# Reshaping a minibinder against UvsY, one mutant at a time

The binder covers a helical stretch of UvsY, a recombination mediator protein of phage T4. Along this surface, acidic and basic side chains lie among leucines, threonines, a tyrosine and a valine. The starting design is a 63-residue minibinder with three helices, and it meets the target mainly through the first and third.

Target sequence: MNLETIQEMWSKDSIIDPDELHTASLDVPRLHSKYFQLYNDLKLLRARAKKVQQSVYHERHLYYSGKAEPEIYEKDPFPYKVREKDALQRYLDADEKLTTALLKVEYYDVMLDYLTDIIKVVQNRTFQIKNAIDWQKFIRGYDS

Starting binder: MSNPNSPYARLYRSIRRQKRDGESDDAFAERLIEAARRRGSDDVEMLENLRGDLPTIIRMALR

Folding the sequences together gives this model.
């Protein structure tokens, strides 16, 4: 699941046919369930990605402070033991593995924010359809 | 003030520290993917799956 896929789904689901307002109104619970389930699934995946990010943070903190297992330094040498707190944070800020883990969590947050906006629109869809019906009644019901 | 130790604050600092002057967001995203490929990272497949969205995420983090 990626942001483009969610955008494609919504581009189709956001259409309200003005000639089928009754059908659109009855479909609102299904649309809500669809996007709420997706929201909950991604929220769980974000929680897992957050745990990985925390694990990577700990791993890289040990590495730059000289406290990782000797096998780690044999594969990826780092001949320093960074002890000063501000210097250690600068190494962590430059770490590509930690940056990737952080990006993964942020990507889930972007998708979840988009789904939150979609769910708000779906929740308001009943008012949008009522307004369209009221406008049709106004034009047609009062023209005679 | 914002929390300087939050994951968002670190992501912001990480991008600022690693992205080069004059480098586009697209170029930086491709460089991250290539670096992951060079280190044999399990993250390569993840980064490639979200490749089209990486520049957007980077821009949002820089705000």
């Amino acid at each position: 699941m990626n942001l483009e896929t969610i955008q494609e789904m919504w581009s189709k689901d956001s259409i309200i046919d003005p000639d089928e307002l009754h059908t659109a109104s009855l479909d609102v619970p299904r649309l809500h369930s669809k996007y709420f389930q997706l929201y909950n699934d991604l929220k769980l995946l974000r929680a897992r990605a957050k745990k990985v990010q925390q694990s990577v943070y700990h791993e890289r903190h040990l590495y730059y402070s000289g406290k990782a297992e000797p096998e780690i330094y044999e594969k990826d040498p780092f001949p320093y033991k960074v002890r000063e707190k501000d210097a250690l944070q600068r190494y962590l800020d430059a770490d590509e593995k930690l940056t990737t883990a952080l990006l993964k969590v942020e990507y889930y947050d972007v998708m979840l924010d988009y789904l939150t906006d979609i769910i708000k629109v779906v929740q308001n869809r009943t008012f949008q359809i009522k307004n369209a019906i009221d406008w049709q009644k106004f034009i047609r019901g009062y023209d005679s | 003030m914002s929390n300087p130790n939050s994951p968002y604050a670190r992501l912001y600092r990480s991008i600022r520290r690693q992205k080069r002057d004059g480098e586009s967001d697209d170029a930086f995203a491709e460089r991250l993917i290539e670096a992951a490929r060079r280190r044999g990272s399990d993250d390569v497949e993840m980064l490639e799956n979200l490749r089209g969205d990486l520049p957007t995420i980077i821009r949002m983090a820089l705000r």

All structures and outcomes here come from modelling and scoring the interface by computer, not from experiment. Each mutant is made from the best design so far, called the incumbent, and compared with it. Substitutions are always in the binder.

## 1. A35S

A35S scores far below the incumbent. A35, in helix 2, only grazes the target's E96, and with serine there the binder has no reliable predicted placement. So faint a contact does not explain the drop, although serine's lower helix propensity may contribute.

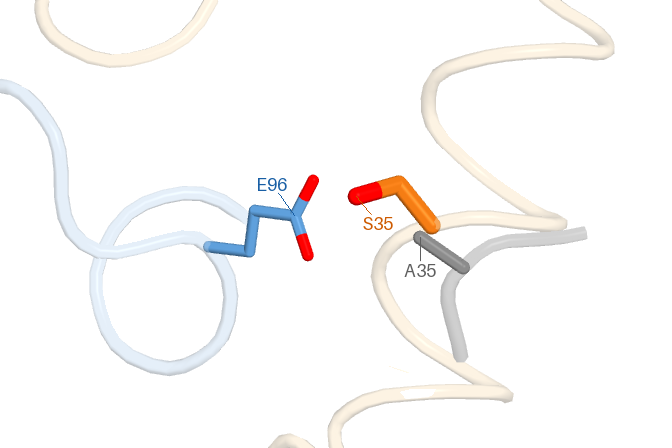
A35S is laid onto the incumbent's pose, with the old side chain in gray, the new one in orange and the target's E96 in blue. Throughout, dashed lines are the polar contacts of just the one model drawn; some don't hold up in repeat predictions, and the text doesn't count them.

## 2. S14R

S14R is computed to be strongly unfavorable. From helix 1, S14 hydrogen-bonds to the backbone of target D93 and rests against target T99. The arginine mutant cannot be placed with confidence. A serine that reaches the target's backbone lies close to the surface, so this pose probably lacks room for a long side chain.

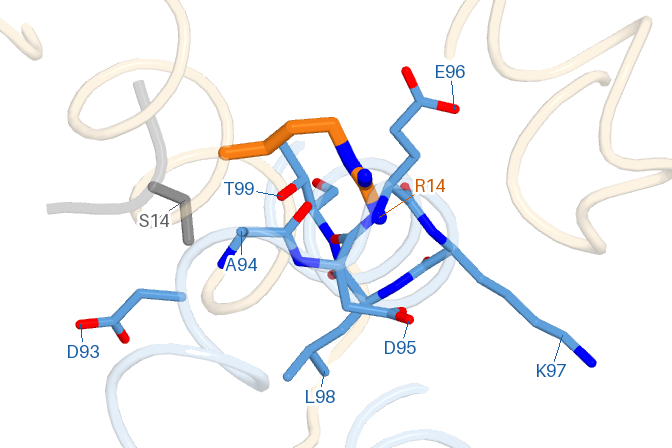
S14R is overlaid on the incumbent's pose beside target residues D93 through T99.

## 3. Q18Y

With Q18Y, the design scores far below the incumbent. Q18, also in helix 1, hydrogen-bonds to the target's D93 backbone and T99 while touching its A94. No dependable pose emerges with tyrosine, whose rigid ring is probably a poor substitute for a slender, flexible hydrogen-bond donor.

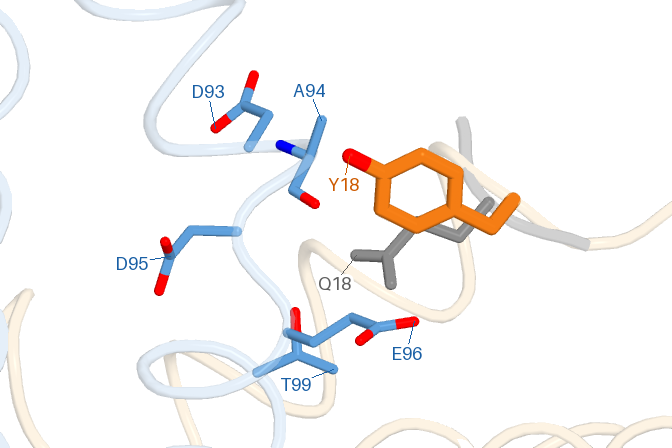
Q18Y is superimposed on the incumbent's pose near target D93, A94 and T99.

## 4. R13M

The substitution R13M is computed to be unfavorable. R13 of helix 1 lies against target D93 and forms a salt bridge with it. Methionine keeps much of the length but none of the charge, and the mutant's placement is uncertain. The missing ion pair is a plausible cause.

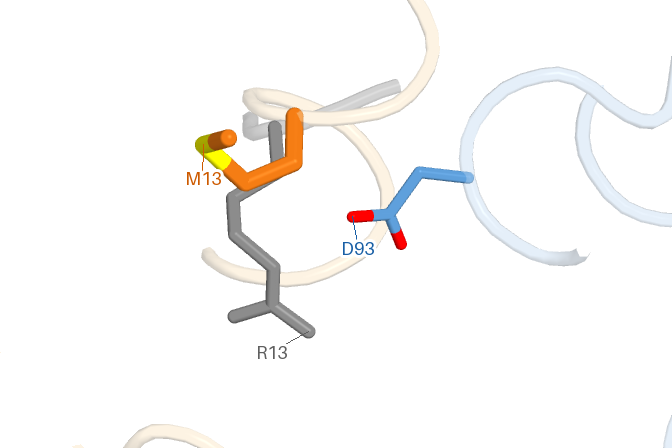
R13M is shown beside the target's D93.

## 5. R13N

R13N scores below the incumbent. Asparagine still touches target D93 but makes no salt bridge. The binder's R10 also loses its salt bridge to D93 and its hydrogen bond to target Q89. New packing, of R10 against target Y57 and binder R39 against target K97, apparently cannot compensate. Both neutral replacements of R13 suggest that this pose benefits from positive charge here.

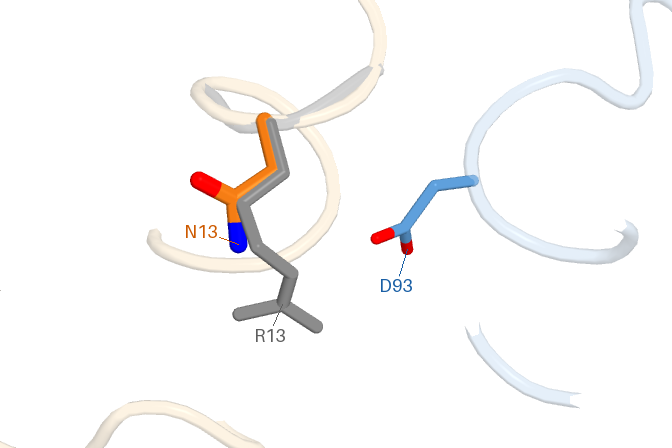
R13N appears next to target D93.

## 6. P7K + R10Y

Together, P7K + R10Y are computed to be unfavorable. Both sit in helix 1, where P7 just brushes target K50 and L102. R10 does more: its charged tip bonds to target Q89 and D93, and it packs against target L98 and L102. The mutant yields no trustworthy pose, and the pair alone cannot show which substitution is responsible.

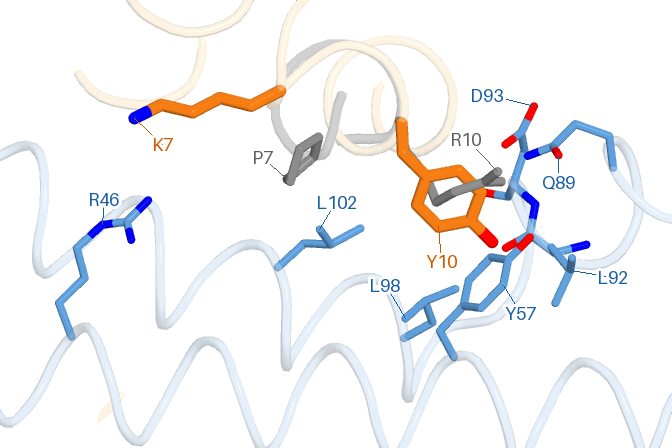
P7K + R10Y are drawn with target residues including Q89, D93, L98 and L102.

## 7. S14E + L50Q

The S14E + L50Q mutant scores far below the incumbent. Glutamate replaces the small serine beside target T99 and the D93 backbone, while glutamine replaces a helix 3 leucine resting on target Y107. The binder's position becomes uncertain. Crowding at one site, lost nonpolar packing at the other, or both could account for this.

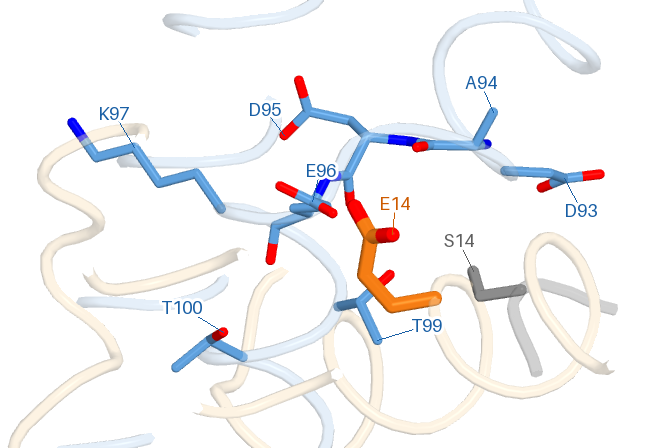
S14E is laid onto the incumbent's pose near target D93, E96 and T99.

## 8. Q18F + M60E

Q18F + M60E is computed to be highly unfavorable. Phenylalanine cannot make Q18's hydrogen bonds to target D93 and T99, and glutamate puts a charge where M60, in helix 3, meets the nonpolar target V110. No convincing complex is predicted. The result agrees with Q18Y in arguing against a ring at position 18, though M60E may share the blame.

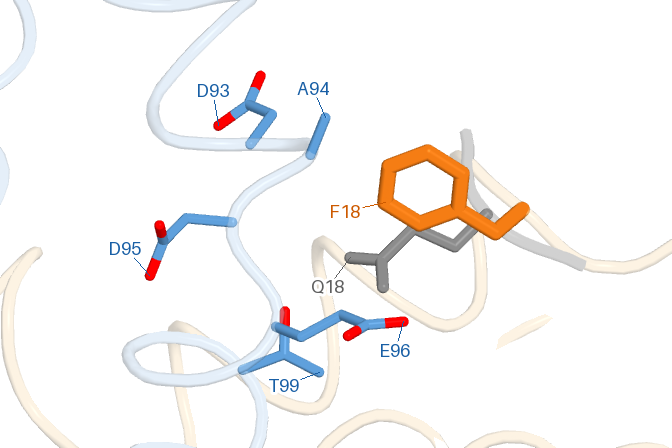
Q18F is overlaid on the incumbent's pose alongside target D93, A94 and T99.

## 9. R10F

R10F scores below the incumbent. The ring settles among target Y57, L92, L98 and L102, but arginine's polar bonds to target Q89 and D93 disappear. Elsewhere, binder S14 gains a hydrogen bond to target T99, and binder N49 reaches target N2. The added contacts seem to be worth less than the lost ones.

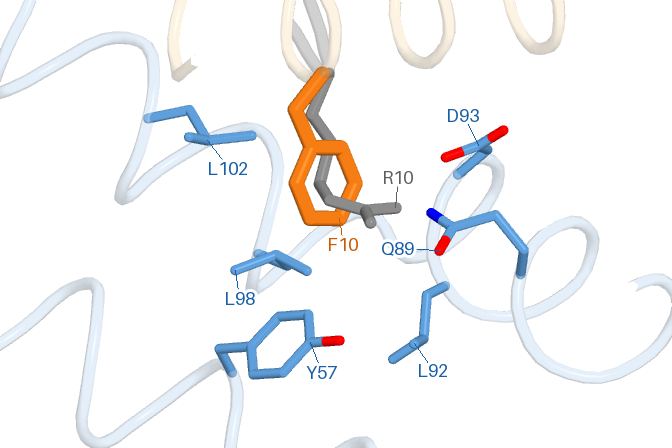
R10F is shown among target Y57, Q89, L92, D93, L98 and L102.

## 10. R10Y

On its own, R10Y is computed to be unfavorable. Tyrosine offers a hydroxyl but cannot replace the salt bridge to target D93, and the model finds no reliable pose. Both aromatic replacements thus point to a preference for arginine's charge and reach. The starting design remains the incumbent.

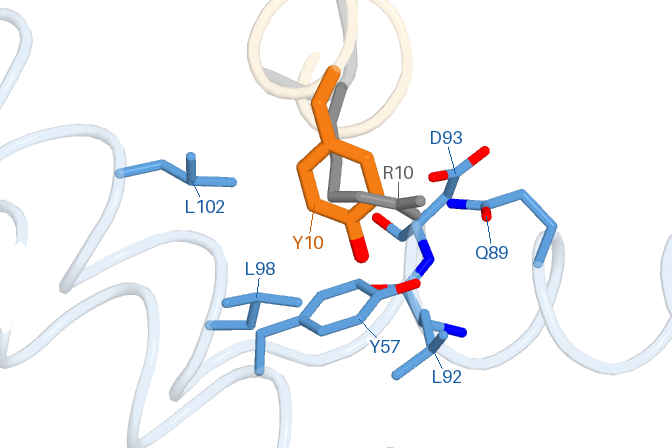
R10Y is pictured with target residues including Y57, Q89 and D93.

## 11. A29I

A29I scores above the incumbent and is carried forward. A29, in helix 2, has no steady contact with the target, whereas isoleucine just reaches target L103. Along the same helix, L32 and A35 now pack against target E96, and R39 against target K97. Binder R17 also no longer sits close to the like-charged target R90. The benefit may come more from how the binder settles than from isoleucine's own faint contact.

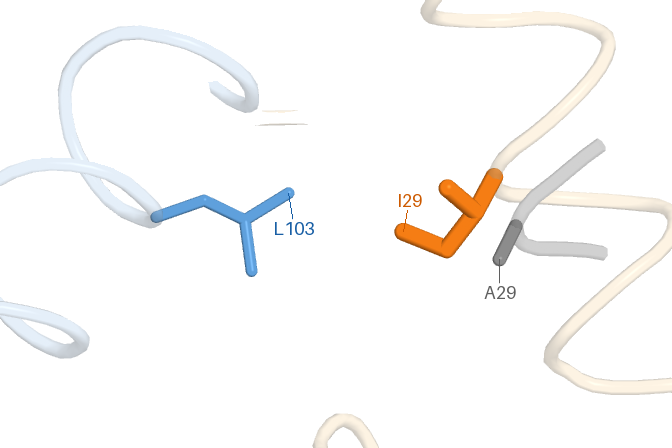
A29I is shown with the target's L103.

## 12. R39E

The charge reversal R39E is computed to be strongly unfavorable. R39, in helix 2, forms a salt bridge with target E96 and leans on target K97. With glutamate, the binder cannot be confidently positioned. In this pose, the substitution probably turns attraction to E96 into repulsion.

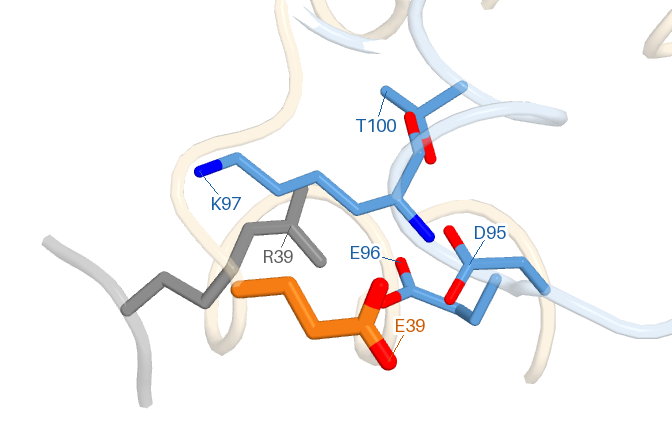
R39E is superimposed on the incumbent's pose by target D95, E96, K97 and T100.

## 13. D43E + R63L

D43E + R63L scores far below the incumbent. D43 of helix 3 touches target T100 and pairs with target K104, while the binder's terminal R63 pairs with target D113. Leucine cannot form the latter salt bridge, and the longer glutamate may misalign the former. The mutant has no dependable pose, and the two effects cannot be separated.

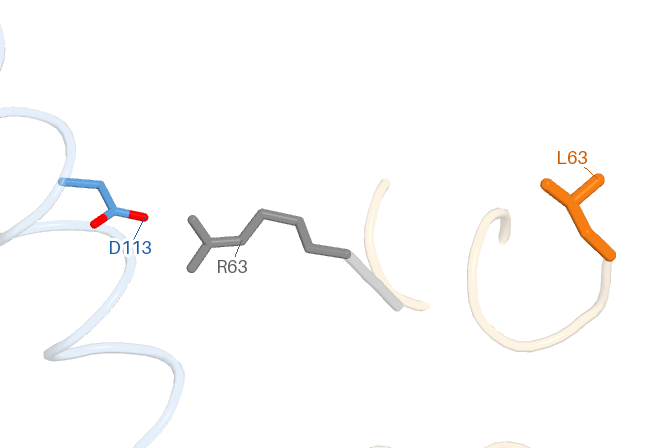
R63L is laid onto the incumbent's pose next to target D113.

## 14. L32P

L32P is computed to be strongly favorable, and it joins A29I in the incumbent. L32, in helix 2, packs against target E96, whereas proline only skims target T100. The whole pose shifts, bringing binder P7 against target D109, V110 and D113. The binder's Y8 and L11 leave target E106 and L102 respectively, and its R13 loses the salt bridge to target D93.

Proline lacks a backbone amide hydrogen and usually disrupts helices. Here it may alter helix 2 enough to allow a better seating, since its own contact hardly explains the gain. Lessons from the earlier pose now need caution.

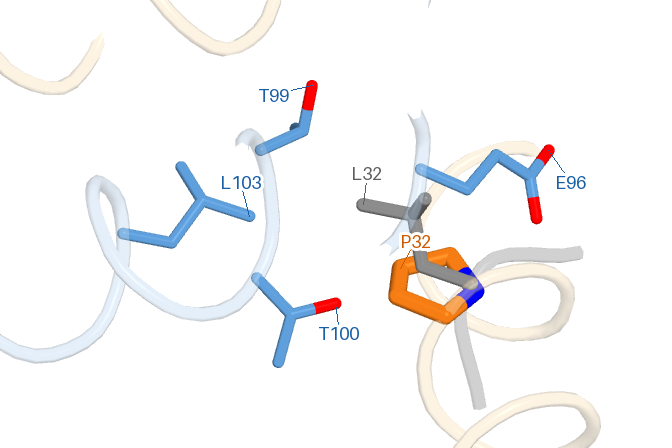
L32P is drawn with target E96, T99, T100 and L103.

## 15. P7G + D43S

With P7G + D43S, the design scores far below the incumbent. Glycine removes the ring that rests on target D109, V110 and D113. Serine removes the charge with which D43, lying against target T100, pairs with target K104. Either loss could explain why no reliable complex is predicted.

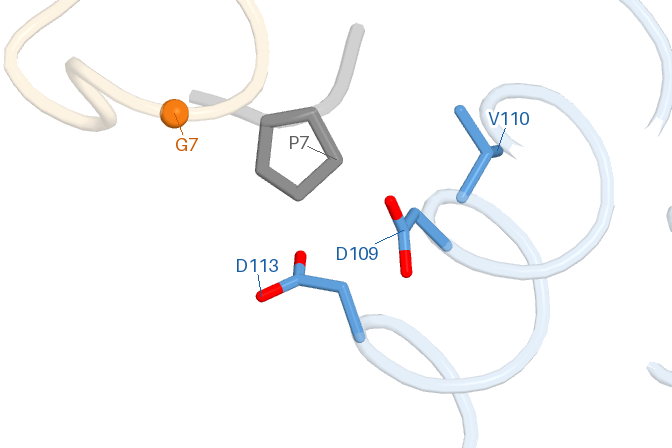
P7G is overlaid on the incumbent's pose beside target D109, V110 and D113.

## 16. S14T + Q18K

The pair S14T + Q18K is computed to be favorable, and both substitutions are kept. In the shifted pose, S14 hydrogen-bonds to target E106. Threonine preserves that bond and, with its extra methyl group, packs against target L102 and E106. Lysine retains glutamine's hydrogen bonds to the target's D93 backbone and T99, along with the packing against T99.

Elsewhere, binder P32 gains contact with target L103 and binder R39 hydrogen-bonds to target T100, while binder L11 leaves target Y107. Keeping polar bonds while adding packing is a likely explanation, but neither substitution can be credited alone.

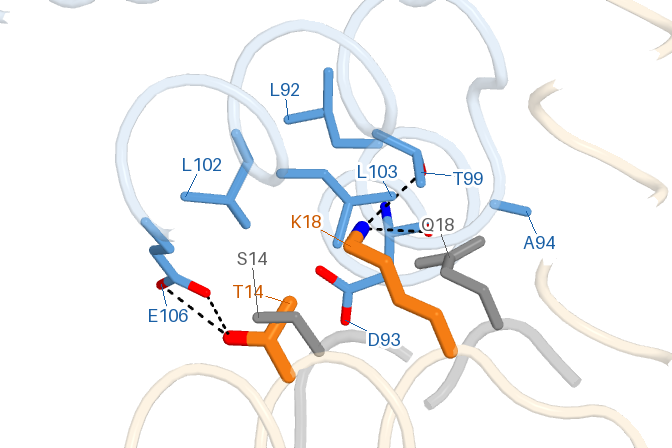
S14T + Q18K are shown with target residues including D93, T99, L102 and E106.

## 17. L11V

L11V scores about level with the incumbent and is not retained. L11, in helix 1, touches target E106 and V110, while the shorter valine reaches only E106. Binder I57 picks up V110 and binder L47 meets target T100, but binder P32 loses target L103. The gains and losses appear to cancel.

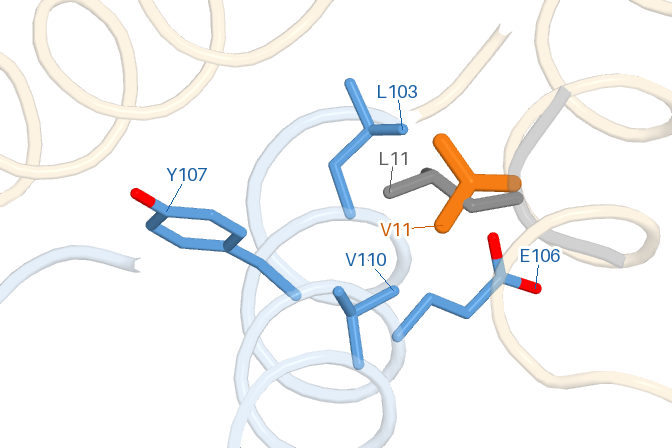
L11V appears with target L103, E106, Y107 and V110.

## 18. R39D + L47F

R39D + L47F is computed to be roughly neutral, so the incumbent stands. Aspartate gives up R39's contacts with target K97 and T100. In helix 3, phenylalanine packs against T100, which leucine only grazes. Binder R20 gains a salt bridge to target E96, and binder D43 moves its packing from T100 to target K104, while the binder's A35 and L50 lose target E96 and L103 respectively.

An acid at position 39 may cost less than it does in R39E because the incumbent's arginine no longer pairs with E96. Compensation by L47F is also possible.

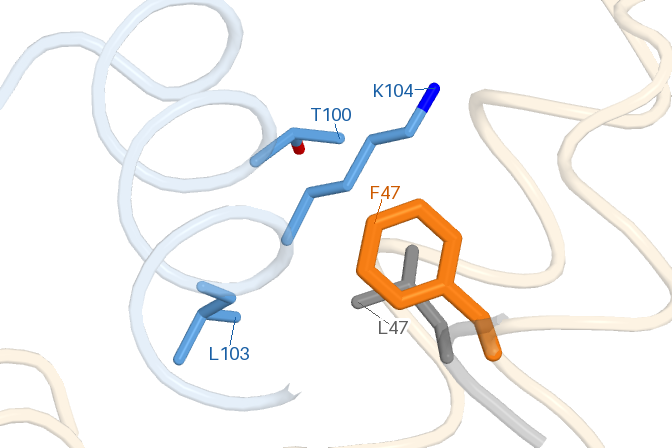
L47F is shown beside target T100, L103 and K104.

## The resulting design

The best design carries S14T + Q18K + A29I + L32P. It scores far above the start, and its interface is predicted with confidence.

Final binder: MSNPNSPYARLYRTIRRKKRDGESDDAFIERPIEAARRRGSDDVEMLENLRGDLPTIIRMALR

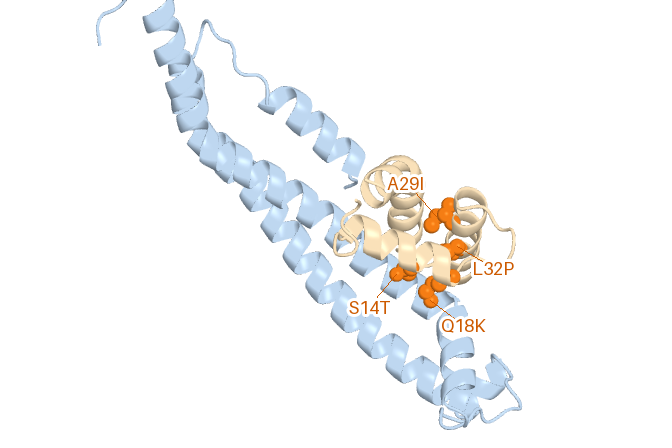
The whole final complex is shown with the target in pale blue, the binder in pale orange and the side chains that differ from the start as orange spheres.

## What this target wants from a binder

Along helix 1, the predictions favor basic and hydrogen-bonding side chains facing the target's acids. In the final model, binder R10 pairs with target E106 and binder R17 with target D93. Position 14 suits a small hydroxyl-bearing residue, and position 18 a flexible donor that reaches target T99 and the D93 backbone. In helix 3, D43 supplies the opposite charge for target K104.

They also favor nonpolar cover for the target's hydrophobic patch. The binder's P7, Y8 and L11 lie over target V110, its F28, P32 and L50 over target L103, and its M46, L50 and I57 over target Y107, which also hydrogen-bonds with binder N49 and D53. Isoleucine at 29 and proline at 32 seem to help mainly by changing how this particular binder sits.

The predictions disfavor aromatic rings at 10 and 18, long charged side chains at 14, serine at 35, neutral replacements at 13 and glutamate at 39, although all were tested only before the pose shift. Changes to binder P7, D43, L50, M60 and R63 look risky, but that evidence comes only from double mutants. Overall, the modelling favors added packing that preserves polar bonds over packing that replaces them.